Side-chain replacements in a minibinder against the Rv1364c STAS domain

The target was the STAS domain of Rv1364c, a multidomain regulatory protein from Mycobacterium tuberculosis.

Target sequence: IDSEFVSLVESGRIVVRGDVDSTTAATLDRQIAVESRSGIAPVTIDLSAVTHLGSAGVGALAAACDRARKQGTECVLVAPPGSPAHHVLSLVQLPVVGADTEDIFAQE

Starting binder, a three-helix design of 63 residues: PSEEEFDEMLRELLREDPGIPAEELKERLRRAVPSSEWSPEQKRRSRRMFRIIDEVEEERRRQ

This is the structural model for those sequences.
Amino acid sequence: IDSEFVSLVESGRIVVRGDVDSTTAATLDRQIAVESRSGIAPVTIDLSAVTHLGSAGVGALAAACDRARKQGTECVLVAPPGSPAHHVLSLVQLPVVGADTEDIFAQE
Amino acid sequence: PSEEEFDEMLRELLREDPGIPAEELKERLRRAVPSSEWSPEQKRRSRRMFRIIDEVEEERRRQ
């Protein structure tokens, strides 16, 4: 998957760009489900380039987190502190990592 | 930020893009993070958040 809205940068890592709202949330949900095989494979969702995250987008990300949890895998939401996605995810209490990519790699 | 500031930010989010039904949004949020792992403060915020989601949905129905 590689588009201006969603691209796969490496196995298990998706970068999201632009607005995540009622017009794009279904696309995001589908692409996450494809890459994670509906939660069977772990996935990291990089939201650092998201300019707007609406309630429909929150719903898509929450569903992705739920699918991973039910399968015993991880769905990691990444957004820098101060970014629009980090603000919204913190507001609705969805776990978000304010990490740069070095911290993610350092875990391994 | 105060509780009132968080409440208003949440209302703005919900009014700005109402692209998901309130009951669906609440259900997805409940399932995404088990509340048993939350602090008492997080539980209070969650209950307040769900109440606000319902309030904004009620506003929409009256319009």
């Amino acid at each position: 998957i590689d588009s201006e809205f969603v691209s796969l940068v490496e196995s298990g890592r998706i970068v999201v760009r632009g607005d995540v709202d009622s017009t794009t949330a279904a696309t995001l949900d589908r692409q996450i489900a494809v890459e994670s095989r509906s939660g069977i494979a772990p996935v990291t969702i990089d939201l650092s380039a998201v300019t707007h995250l609406g309630s429909a987008g929150v719903g898509a990300l929450a569903a992705a987190c739920d699918r991973a949890r039910k399968q015993g895998t991880e769905c990691v939401l990444v957004a820098p502190p101060g970014s629009p996605a980090h603000h919204v995810l913190s507001l609705v209490q969805l776990p978000v990592v304010g990490a740069d990519t070095e911290d993610i790699f350092a875990q391994e | 930020p105060s509780e009132e500031e968080f409440d208003e930010m949440l209302r703005e989010l919900l009014r700005e893009d109402p692209g998901i039904p309130a009951e669906e949004l609440k259900e997805r949020l409940r399932r995404a993070v088990p509340s048993s792992e939350w602090s008492p403060e997080q539980k209070r915020r969650s209950r307040r958040m769900f109440r606000i989601i319902d309030e904004v949905e009620e506003e929409r129905r009256r319009q």

The target site included a helical stretch of mostly small or nonpolar residues from S55 to A63, followed by the charged D66, R69 and K70. Alongside lay H87 and the hydrophobic V88, L91 and V92, while loops supplied D21, S22, H52 to G54, and Q93 to P95. All structures and binding outcomes were computed predictions, not measurements. Each trial modified the best variant so far, called the working design, and was compared with it.

Trial 1. E16R reversed the charge of a first-helix glutamate that rested against target H52. The predicted effect on binding was neutral, and the replacement was not kept. Arginine preserved the contact and added a hydrogen bond to H52, perhaps worth little in competition with water.

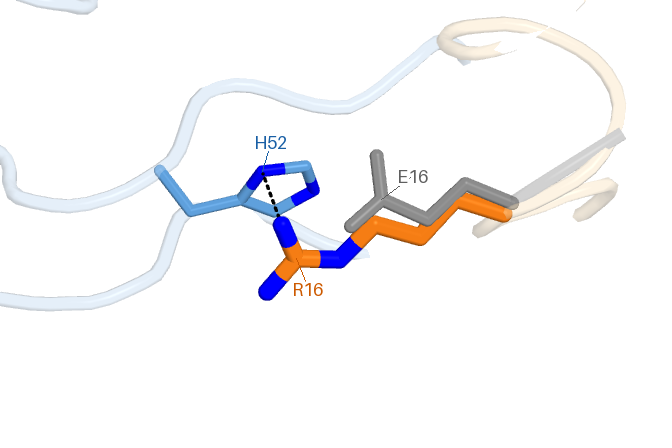
E16R beside target H52, with the old side chain in gray, the new one in orange and the target residue in blue. Here and below, any dashes link polar atoms that lie close in one sampled model; only those that persist from model to model count as bonds in the text.

Trial 2. L25T replaced a second-helix leucine that lay against target V58. With it, the modeled complex seemed far more loosely bound, so leucine stayed. Threonine made no lasting target contact, and binder M9, I20 and R28 lost contacts, although D17 gained some. The smaller, polar side chain probably left a hydrophobic space poorly filled.

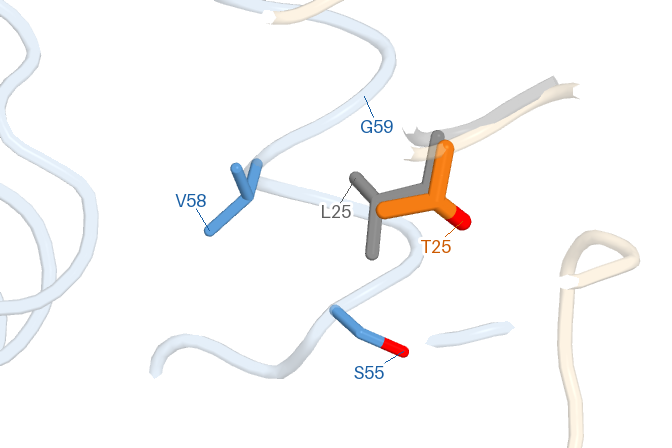
L25T with target S55, V58 and G59.

Trial 3. M49V shortened a third-helix methionine that touched target V92. The variant was expected to keep the affinity of the working design and was set aside. Valine only grazed target L91, suggesting that the methionine's contact contributed little.

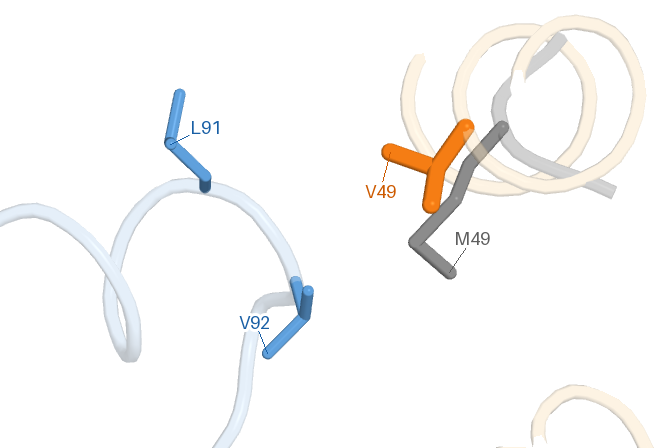
M49V with target L91 and V92.

Trial 4. L13W enlarged a first-helix leucine that contacted target G54 and V88. The predicted outcome was a gain of affinity, and the variant became the working design. Tryptophan retained those contacts, reached target S55, V58, L91 and V92, and hydrogen-bonded to the backbone of L53. Its broad ring probably filled space that leucine had left open, while the ring NH offered a hydrogen-bond donor that leucine's side chain lacked.

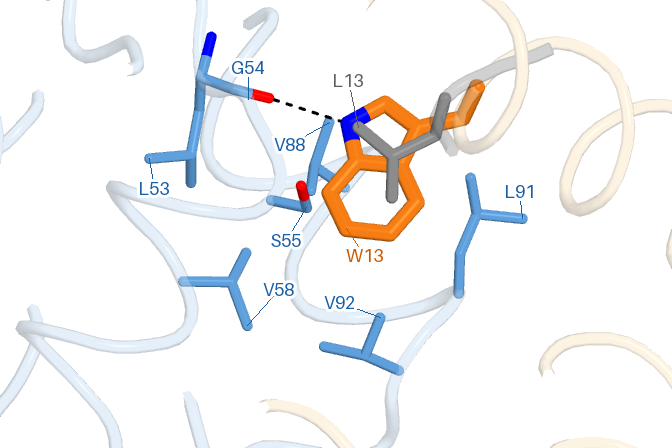
L13W among target L53, G54, S55, V58, V88, L91 and V92.

Trial 5. W13L+R28K+V33S altered that tryptophan, a second-helix arginine that touched target A63 and bonded to the G59 backbone, and a loop valine against target P95. The combination was a predicted loss for binding and was dropped. Leucine covered less surface, both backbone hydrogen bonds disappeared, and serine only brushed target Q93 to P95. Trial 4 implicated the removal of tryptophan, though the other replacements may have contributed.

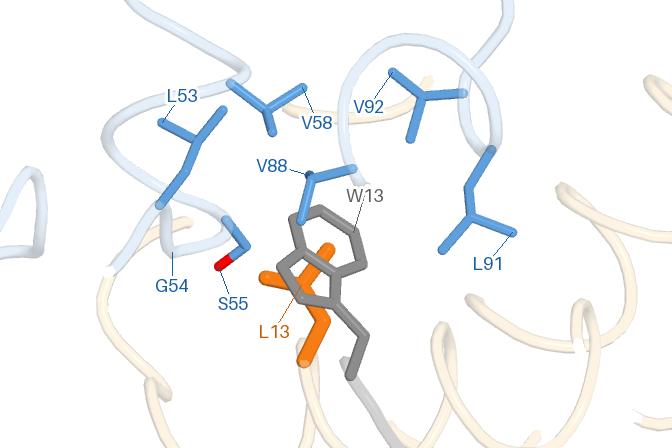
W13L among target L53, G54, S55, V58, V88, L91 and V92.

Trial 6. F6E+W13V+V33I changed a first-helix phenylalanine against target L91, together with the same tryptophan and loop valine. The binder was predicted to hold more loosely than the working design, which was retained. Glutamate still touched target L91 and isoleucine shifted to Q93, but valine reached only G54 and V88. A small residue at binder position 13 was again a plausible cause, as was placing a charge beside the target's leucine.

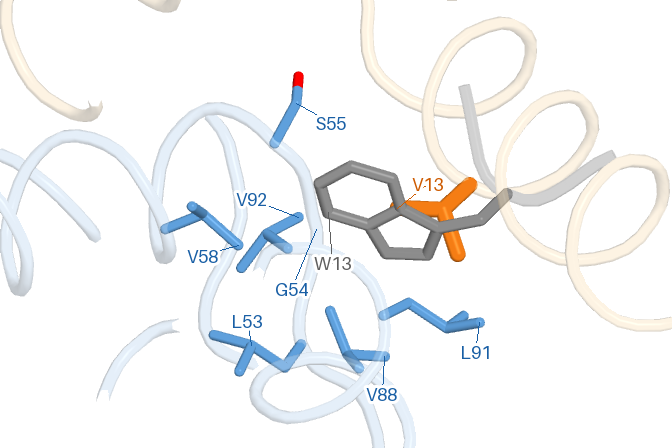
W13V among target L53, G54, S55, V58, V88, L91 and V92.

Trial 7. L29I moved the branch point of a second-helix leucine that contacted target V92 and L94. Its computed effect on binding was neutral, and leucine remained. Isoleucine kept only target V92, while binder V33 picked up L94, possibly compensating.

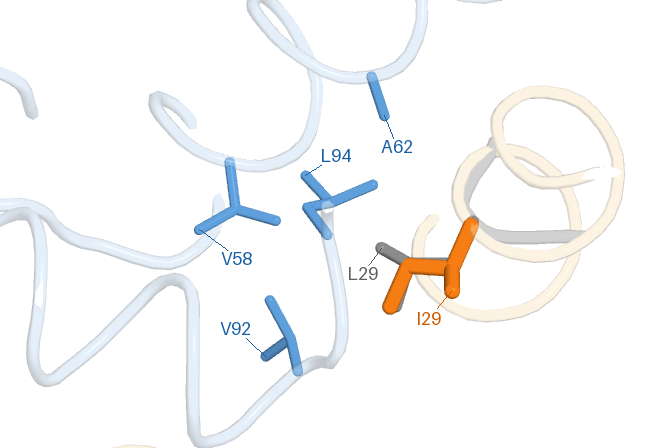
L29I with target V58, A62, V92 and L94.

Trial 8. Q42R replaced a third-helix glutamine in faint contact with target Q93. The modeled complex seemed just as tightly bound, and the replacement was not adopted. Arginine also only skimmed Q93, so its extra length and charge apparently found no useful partner.

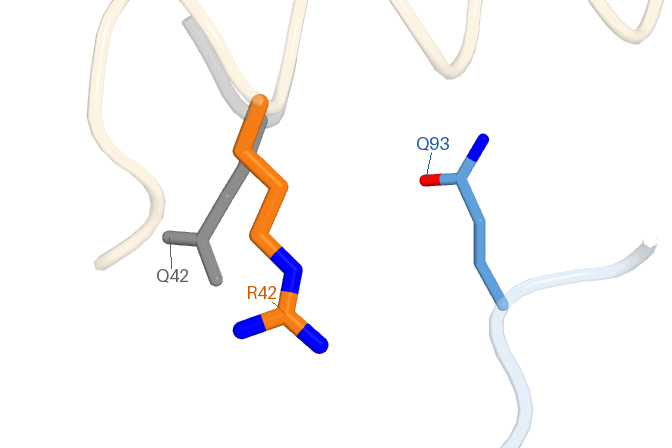
Q42R beside target Q93.

Trial 9. I20M+S35R+W38F changed three binder loop residues: isoleucine touched target A56, serine had no stable partner, and tryptophan grazed target Q93. The variant was expected to gain slightly in affinity and became the working design. Methionine lay across target S55, A56 and G59, with its backbone hydrogen-bonded to S55. The new arginine and binder S46 bonded to target Q93, which phenylalanine still only brushed. Either the wider packing or the polar contacts could have helped, as no replacement was tested alone.

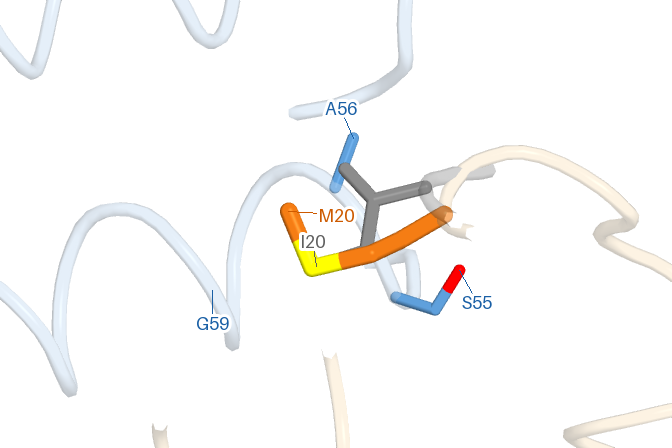
I20M with target S55, A56 and G59.

Trial 10. M9L+L10M+L29V exchanged nonpolar residues that touched, respectively, target H87, L91, and the V92 and L94 pair. This was a predicted loss for binding and was discarded. Binder L9 added target L91 and M10 kept it, but V29 only skimmed target V58, A62 and V92, and binder M20 lost some packing. Valine may have been too short where isoleucine had sufficed, although its effect was not isolated.

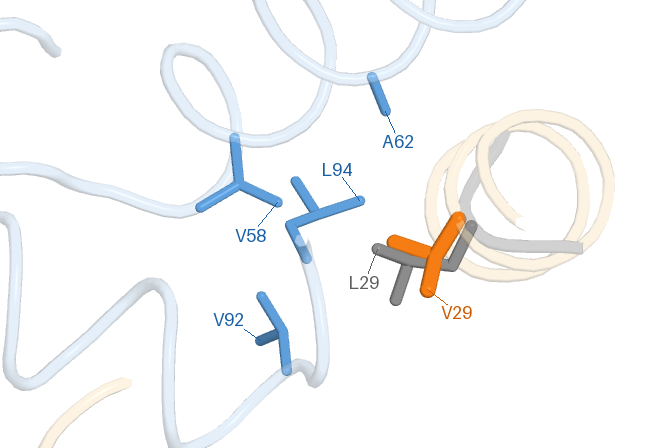
L29V with target V58, A62, V92 and L94.

Trial 11. R28T shortened the arginine that lay over target G59 and A63 and bonded to the G59 backbone. The binder was predicted to be looser than the working design, so arginine stayed. Threonine touched target G59 and A62 without that bond, and binder M20 and R31 lost contacts. Arginine's reach and hydrogen-bonding tip probably suited this stretch of small residues, where lysine had also missed the bond in trial 5.

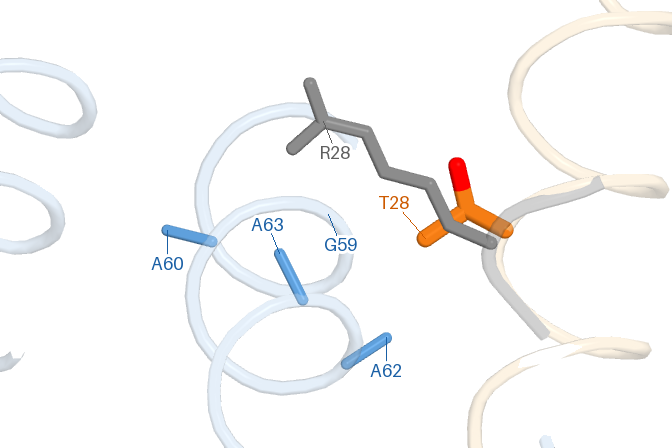
R28T with target G59, A60, A62 and A63.

Trial 12. S2H+F6L+R45Y replaced a serine with no regular target contact, the phenylalanine against target L91, and a third-helix arginine that grazed Q93. The computed binding was on par with the working design, and none was carried forward. Histidine found no partner, leucine kept target L91, and tyrosine touched L91 and Q93 while bonding to the L91 backbone. The added contacts brought no net benefit, though opposing effects could have canceled.

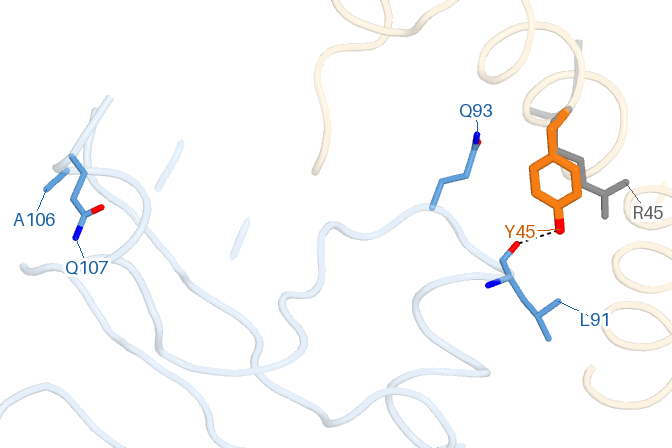
R45Y with target L91, Q93, A106 and Q107.

Trial 13. S46R enlarged a third-helix serine that was hydrogen-bonded to target Q93. The predicted effect on binding was neutral, and serine was retained. Arginine scarcely reached Q93, and binder R35 lost its bond there too, suggesting that these hydrogen bonds were dispensable.

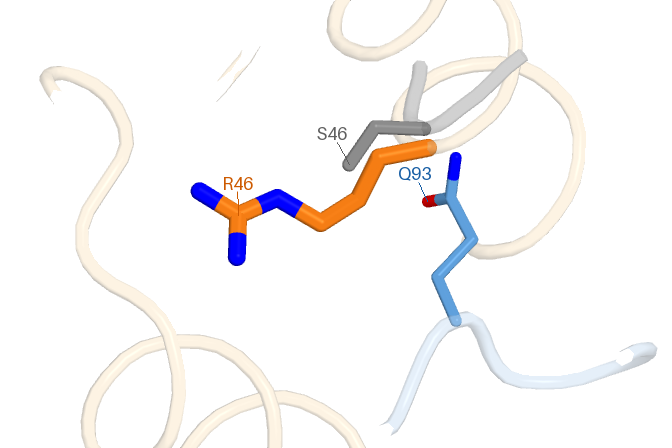
S46R beside target Q93.

Trial 14. M20Y put an aromatic ring in place of the methionine across target S55, A56 and G59. The modeled complex seemed as tightly bound as before, and methionine stayed. Tyrosine covered the same residues but lost the backbone bond to S55, while binder D17 gained a bond to the target A56 backbone. Covering this patch may have mattered more than the particular side chain.

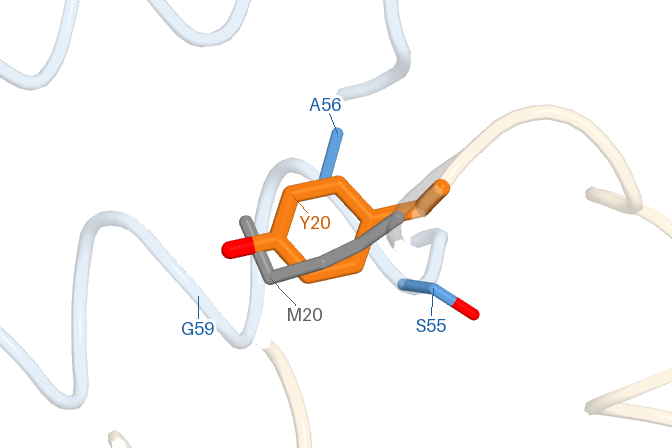
M20Y with target S55, A56 and G59.

Trial 15. L10Y+R31Y+F38Y replaced a first-helix leucine against target L91, a second-helix arginine beside target D66, R69 and K70, and the phenylalanine near Q93. The variant was expected to lose a great deal of affinity and was rejected. Binder Y10 only brushed target L91 and V92, Y31 kept its backbone bond to R69 but lost D66, and Y38 bonded to the Q93 backbone. Binder M20 also parted from target S55. Crowding at position 10 and removal of a positive charge near D66 were both possible causes.

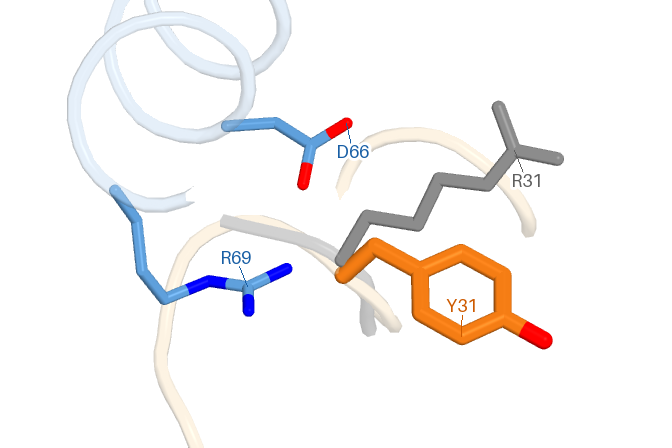
R31Y with target D66 and R69.

Trial 16. L10W changed only the leucine against target L91. The predicted outcome was a large loss of affinity, and leucine was kept. The new tryptophan touched target L91 and V92, but binder W13 lost V92 while gaining L53, and M20 lost target A56. A bulky ring about one helical turn from W13 probably disturbed its seating, an interpretation also compatible with trial 15.

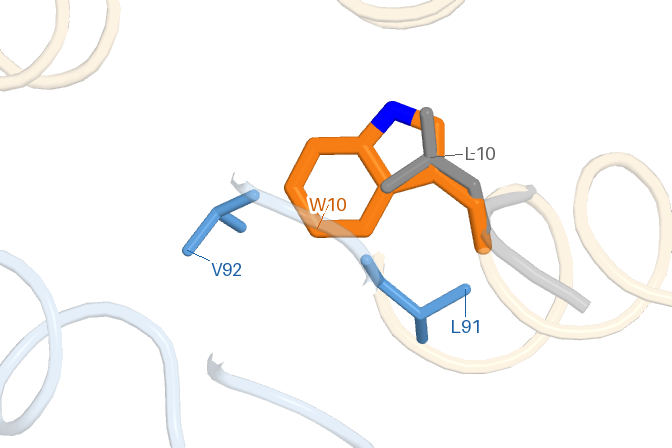
L10W with target L91 and V92.

Trial 17. F6I exchanged the phenylalanine against target L91 for a smaller, branched residue. It was a slight predicted gain for binding and entered the working design. Isoleucine only grazed L91, while binder M9 gained contact with it and R35 lost its bond to target Q93. The helix may have settled more comfortably, but the contacts did not clearly explain the gain.

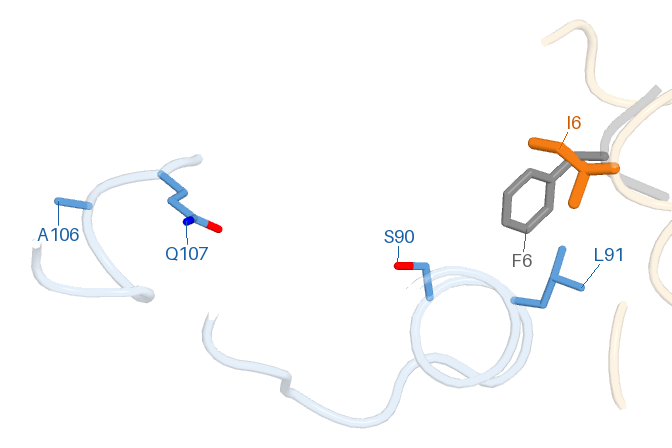
F6I with target S90, L91, A106 and Q107.

Trial 18. D17E lengthened a loop aspartate that lightly touched target D21, S22 and S55. The binder was predicted to be on par with the working design, so aspartate remained. Glutamate lay against the similarly charged target D21, while binder E16 and R35 gained hydrogen bonds to target H52 and Q93. These may have offset any repulsion.

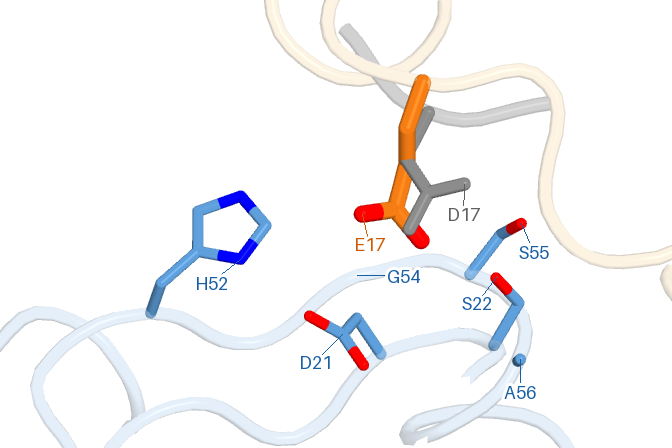
D17E with target D21, S22, H52, G54, S55 and A56.

The best design overall was that of trial 17, carrying F6I+L13W+I20M+S35R+W38F. It was predicted to bind far better than the starting binder, and its interface was modeled with confidence.

Final sequence: PSEEEIDEMLREWLREDPGMPAEELKERLRRAVPRSEFSPEQKRRSRRMFRIIDEVEEERRRQ

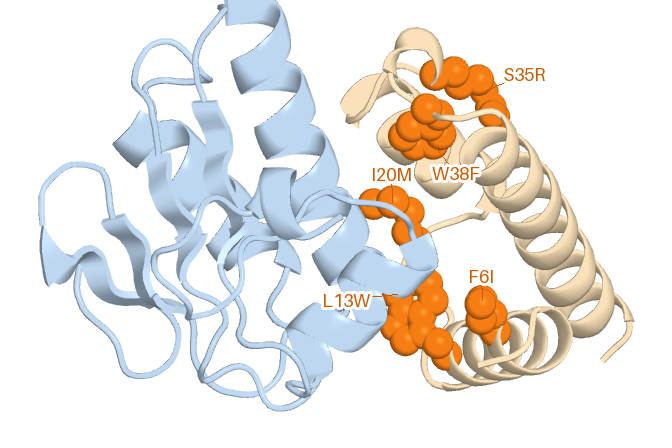
The final complex, with the target in pale blue, the binder in pale orange and side chains that differ from the start as orange spheres.

For this target, the predictions favored tryptophan at binder position 13, spanning target G54 to V58 and the V88 and V92 patch while bonding to the L53 backbone. They also favored arginine at 28 to reach the target G59 backbone, and leucine over threonine at 25, although that leucine was not among the final direct contacts. Methionine or tyrosine at 20 covered target A56 and G59, and leucine or isoleucine at 29 met V92. Isoleucine was slightly preferred to phenylalanine at 6. Binder R31 formed a salt bridge with target D66 in the final model, though its contribution was never isolated.

The changes to avoid, by these predictions, were a bulky aromatic at binder position 10, a short polar residue at 25 or 28, a smaller residue at 13 and possibly valine at 29. Hydrogen bonds to target H52 and Q93 came and went with little computed effect, so the models chiefly favored well-fitted nonpolar packing supported by hydrogen bonds to the target's backbone.